The target is a cyclophilin-like domain-containing protein from Actinomycetes.

Target sequence: MNIRLTLNGHHVAATLNDSPTARDFAAQLPLTLSLRDFNQAEKIADLPRKLSTSGAPEGADQEVGDLAYYAPWNQLATYYRDAPYAVGLVPLGHMADGGAEQLATADEITIEAAP

Starting nanobody, numbered sequentially along the chain: EVQLVESGGGLVQAGGSLRLFCAASGFTSRKYLAAWLRQAPGKRREWVAMIWSGGKTNYADSVKDRFTISRDNAKNTVSLQMNSLKPEDTAIYFCAADDDEGPYRIDDFGHWGQGTQVTVSS

Every structure and outcome here comes from computational prediction, not from an assay.

## Step 1: R105L

The starting nanobody is the initial reference. R105L replaces its CDR3 residue Arg105, which forms a salt bridge with target Glu42, rests against Tyr70 and hydrogen-bonds to Tyr79. Predicted affinity is lower, and no reliable pose emerges. Leucine probably cannot compensate for the lost polar bonds.

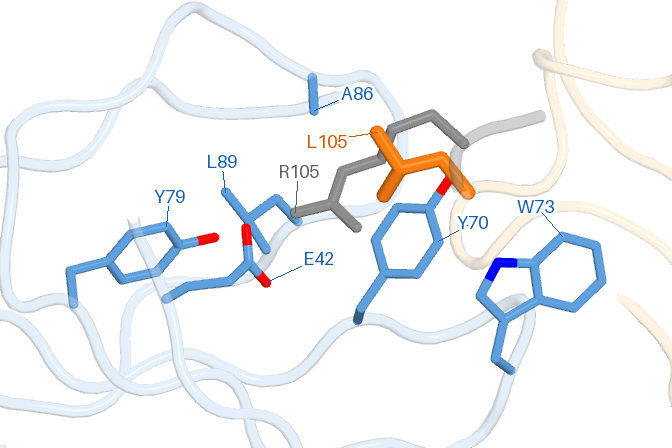
R105L overlaid on the reference pose, with the old side chain gray, the new one orange and target residues, including Glu42, Tyr70 and Tyr79, blue. In every panel, a dashed line is a polar contact in that particular model; only those that persist from model to model count as bonds in the text.

## Step 2: R105Y

R105Y exchanges the same salt-bridging arginine for tyrosine. The replacement is predicted to be harmless but brings no gain, so the reference stays. The ring lies against target Phe38 and Ala86, which may offset losing arginine's contacts.

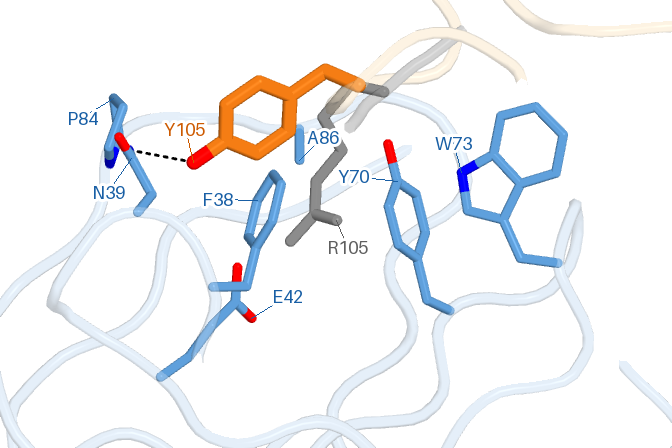
R105Y near target Phe38, Glu42 and Ala86.

## Step 3: I106W

I106W enlarges a CDR3 residue that touches target Pro72 and Val87 and hydrogen-bonds through its backbone to Tyr70. The modelled interaction gets weaker. The variant cannot be placed with confidence, perhaps because tryptophan is too bulky here.

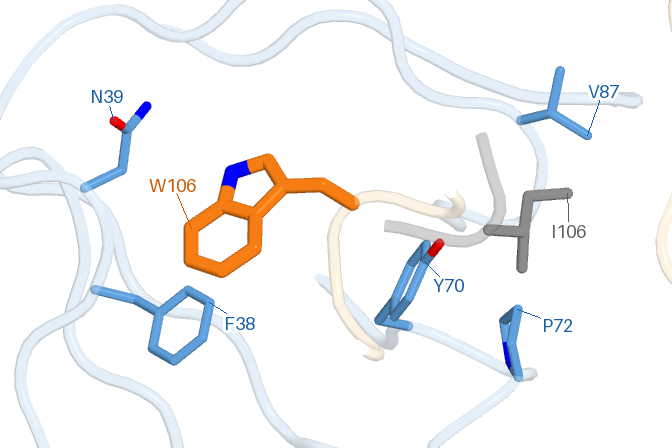
I106W overlaid on the reference pose beside target Tyr70, Pro72 and Val87.

## Step 4: W52T

In CDR2, Trp52 lies against target Trp73, and W52T makes it small and polar. Predicted affinity is higher, and this variant becomes the reference. Thr52 makes no lasting contact, but binder Tyr104 now packs against Trp73 and binder Asp107 hydrogen-bonds to the backbone of target Val87. Binder Pro103 and Met50 leave target Trp73 and Pro72, respectively. Removing the large ring may let CDR3 settle differently.

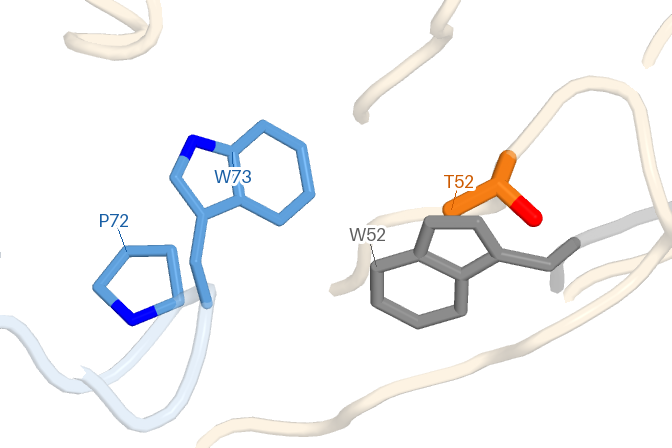
W52T beside target Pro72 and Trp73.

## Step 5: R105D

R105D reverses the charge of binder Arg105, which now touches target Phe38 as well as Glu42, Tyr70 and Tyr79. The modelled interaction gets much weaker, with no dependable pose. Aspartate would be expected to repel Glu42.

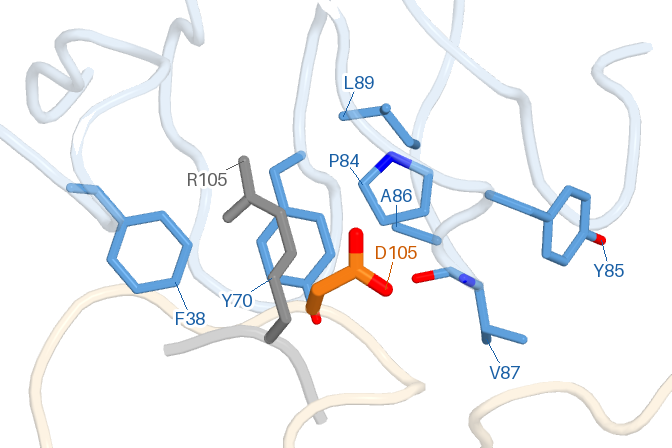
R105D overlaid on the reference pose near target Phe38 and Tyr70.

## Step 6: Y104L

Y104L replaces a CDR3 tyrosine that contacts target Phe38, Ile44 and Trp73, its backbone hydrogen-bonded to Trp73. It is predicted to be helpful and is carried forward. Leucine only grazes target Phe38, Tyr70 and Trp73, and binder Arg105 loses its bond to Tyr79, so the contacts do not explain the gain.

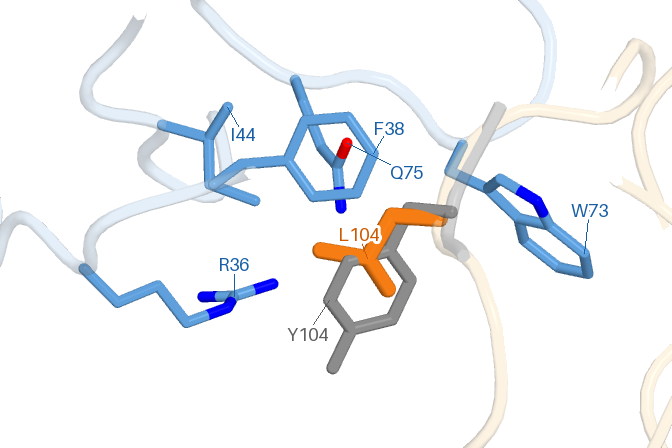
Y104L among target Phe38, Ile44 and Trp73.

## Step 7: R105T

R105T shortens the binder side chain that still reaches target Glu42, Phe38 and Tyr70. Predicted affinity is far lower, and the pose is uncertain. Threonine probably offers neither the charge nor enough packing surface.

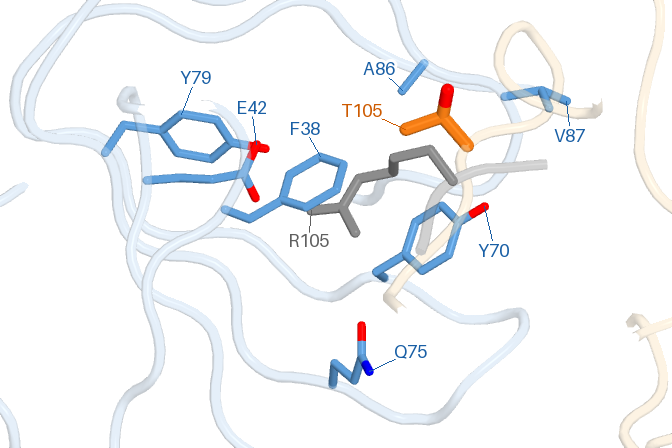
R105T overlaid on the reference pose near target Phe38, Glu42 and Tyr70.

## Step 8: D107V

Asp107 in CDR3 touches target Ala86 and Val87 and hydrogen-bonds to the Val87 backbone. D107V is predicted to be very harmful, leaving no convincing pose. Valine's side chain cannot accept a hydrogen bond, which likely removes an anchor on this target loop.

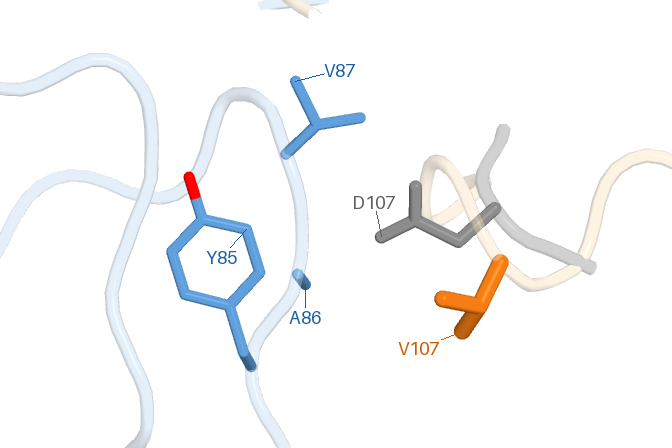
D107V overlaid on the reference pose beside target Tyr85, Ala86 and Val87.

## Step 9: P103D

P103D puts an acid in place of a CDR3 proline that now has no persistent target contact. The modelled interaction gets stronger, giving a new reference. Asp103 forms a salt bridge with target Arg36 and sits against Phe38 and Ile44. Pairing opposite charges at an idle position plausibly accounts for the gain.

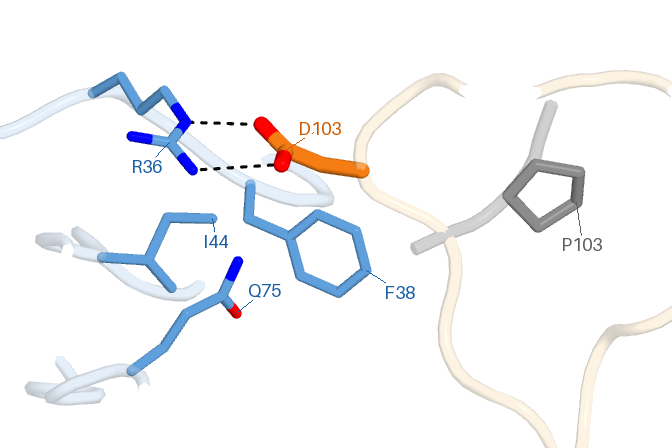
P103D near target Arg36, Phe38 and Ile44, with the previous binder overlaid on the new pose.

## Step 10: R105Q

R105Q substitutes a neutral amide for the binder arginine lying against target Glu42, Phe38 and Tyr70. Predicted affinity is much lower, and no trustworthy pose results. Glutamine can hydrogen-bond, so polarity alone appears insufficient here.

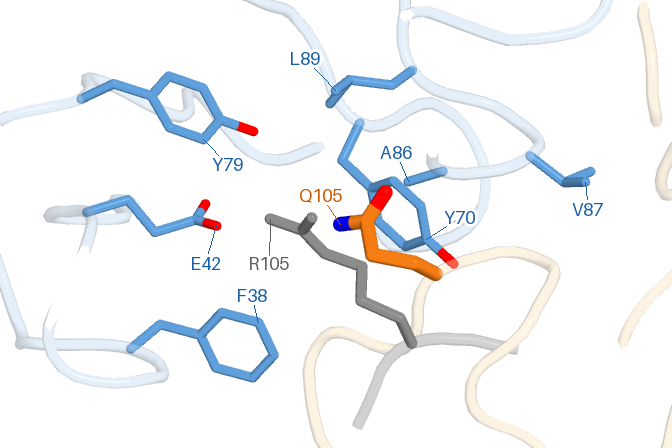
R105Q overlaid on the reference pose near target Phe38, Glu42 and Tyr70.

## Step 11: F109R

F109R puts a positive charge where a CDR3 phenylalanine meets target Trp73. The modelled interaction gets far weaker. Arg109 touches target Pro84 instead. Some contacts appear elsewhere, but binder Asn58 loses hydrogen bonds to target Lys50 and Ala71, and binder Asp61 loses its bond to the target Thr53 backbone. A charge in this nonpolar spot may shift the whole binder.

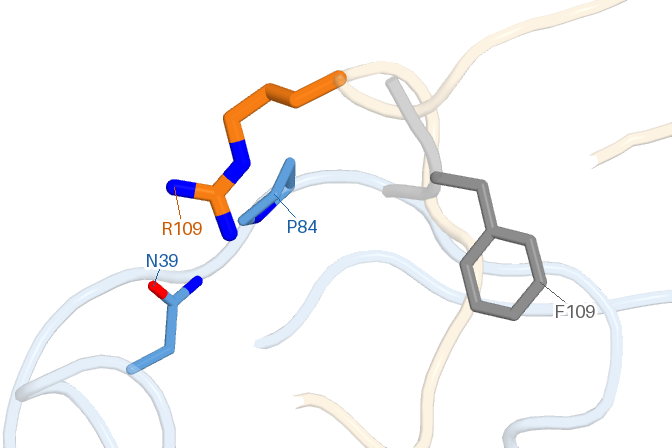
F109R near target Asn39 and Pro84, with the reference overlaid on the new pose.

## Step 12: M50L

Met50 in CDR2 touches target Trp73, and M50L gives it a branched side chain. Predicted affinity is higher, so the replacement is kept. Leu50 contacts both Pro72 and Trp73 of the target. Binder Thr52 also reaches Trp73, while Ile106 and Phe109 leave it. Leucine's shape probably suits this hydrophobic helical patch.

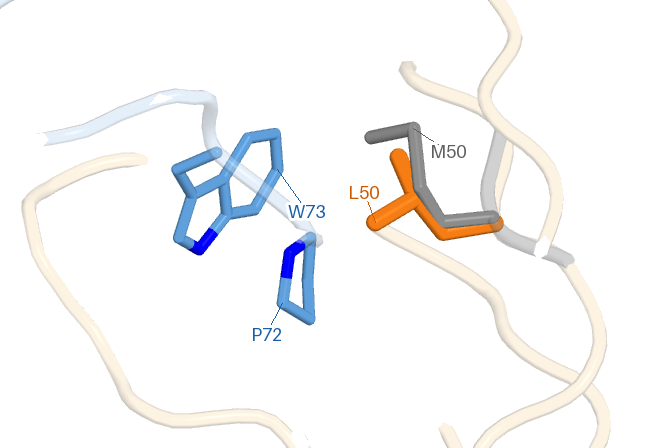
M50L against target Pro72 and Trp73.

## Step 13: R105I

R105I puts a branched hydrocarbon where binder Arg105 pairs with target Glu42 and touches Phe38 and Tyr70. It is predicted to be strongly harmful. Isoleucine keeps the aromatic contacts and adds target Ala86, but the salt bridge disappears, and binder Asp103 loses its packing against target Arg36 and a hydrogen bond to Gln75. Aliphatic packing seems a poor substitute for the charge.

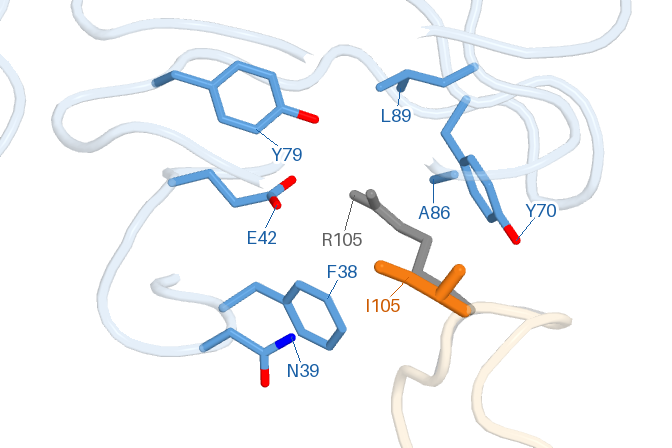
R105I among target Phe38, Glu42, Tyr70 and Ala86.

## Step 14: Y59R

Y59R replaces a CDR2 tyrosine that only brushes target Lys50. Predicted affinity is about the same, and the reference stands. Arginine's contact is equally faint, suggesting that this side chain contributes little.

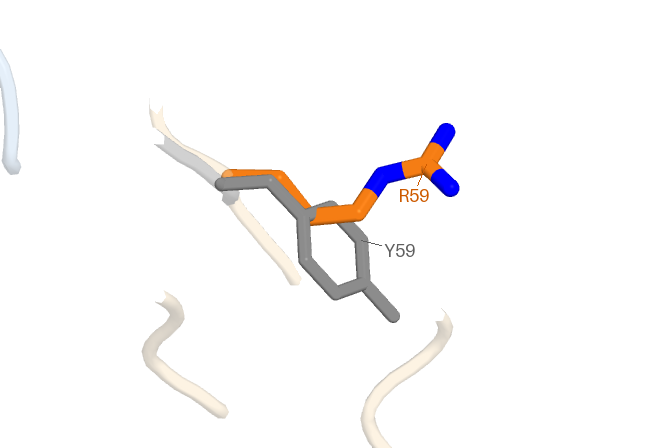
Y59R, with no target residue near enough to draw.

## Step 15: K31I

K31I removes the charge from a CDR1 lysine with no stable target contact. The modelled interaction is essentially unchanged, and the replacement is not kept. Isoleucine does not engage the target either, and contacts gained and lost elsewhere may cancel.

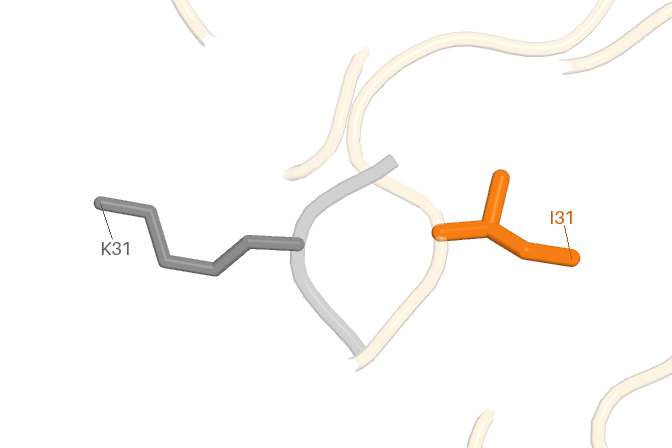
K31I, with the reference overlaid on the new pose and no target residue close enough to show.

## Step 16: L33T

Leu33 in CDR1 rests on target Trp73, and L33T makes it smaller and more polar. The modelled interaction gets stronger, and the variant becomes the reference. Thr33 keeps the Trp73 contact, while binder Arg105 regains its hydrogen bond to target Tyr79. The benefit may be indirect, through better seating of CDR3.

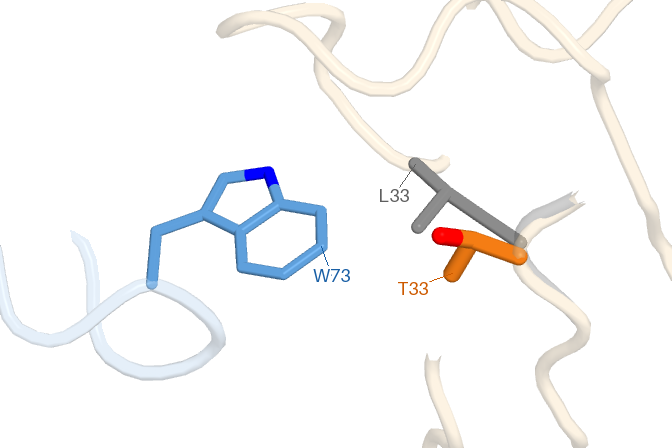
L33T beside target Trp73.

## Step 17: D103P

D103P restores the binder's original proline, replacing an aspartate that pairs with target Arg36, touches Phe38 and Ile44 and hydrogen-bonds to Gln75. Predicted affinity is lower. Proline holds none of these contacts, and binder Arg105 loses its bond to target Tyr79, supporting a direct role for the aspartate.

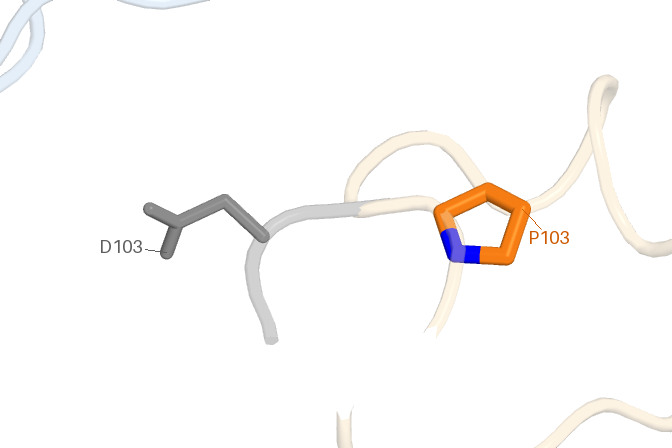
D103P, with the reference overlaid on the new pose and no target residue close enough to show.

## Step 18: R105Y

R105Y is now made in the current reference, where Arg105 contacts target Phe38, Glu42, Tyr70 and Tyr79. This time it is predicted to be very harmful, and no reliable pose is found. The tolerance seen in step 2 apparently depends on the surrounding residues, though no single intervening replacement can be identified as the cause.

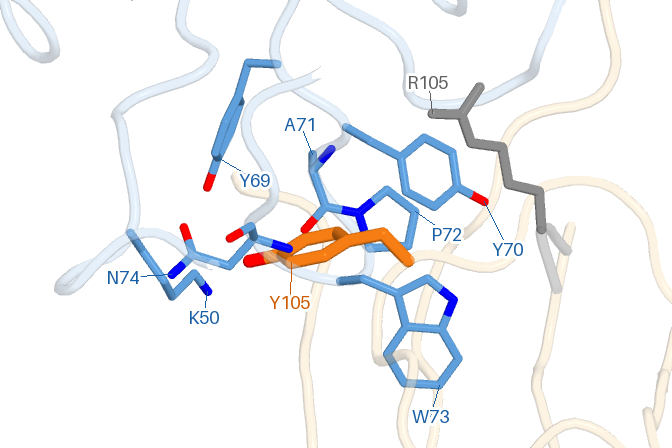
R105Y overlaid on the reference pose, with target Tyr70, Pro72 and Trp73.

## What the target asks of a binder

The best design is the reference from step 16, carrying L33T, M50L, W52T, P103D and Y104L. Its predicted affinity is far higher than the starting nanobody's, and its interface is modelled with confidence.

Final sequence: EVQLVESGGGLVQAGGSLRLFCAASGFTSRKYTAAWLRQAPGKRREWVALITSGGKTNYADSVKDRFTISRDNAKNTVSLQMNSLKPEDTAIYFCAADDDEGDLRIDDFGHWGQGTQVTVSS

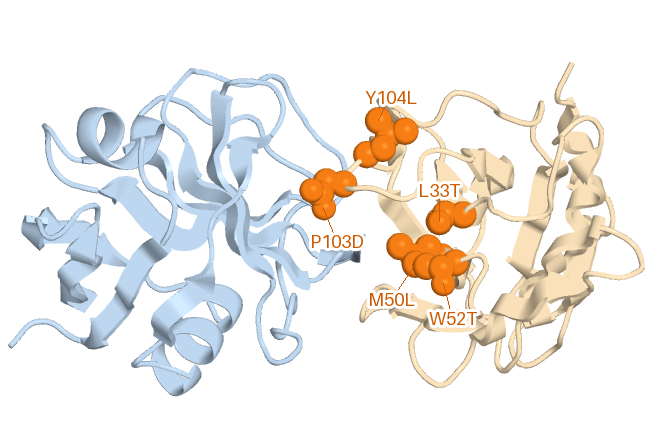
The final complex, with the target pale blue, the binder pale orange and side chains that differ from the start as orange spheres.

The predictions favor a CDR3 with well-placed charges: Arg105 for target Glu42 and Tyr79, Asp103 for target Arg36, and Asp107 for the backbone of target Val87. Between them, they prefer leucine to tyrosine at 104 and isoleucine to tryptophan at 106.

Around target Pro72 and Trp73, they favor modestly sized binder side chains: Thr33, Leu50 and Thr52. Binder Trp47 adds packing, and Asn58 and Asp61 add hydrogen bonds, although no step tests these positions.

The predictions argue against replacing Arg105, making position 103 or 107 nonpolar, adding bulk at 106 or placing arginine at 109. The replacements tried at 31 and 59 make little predicted difference.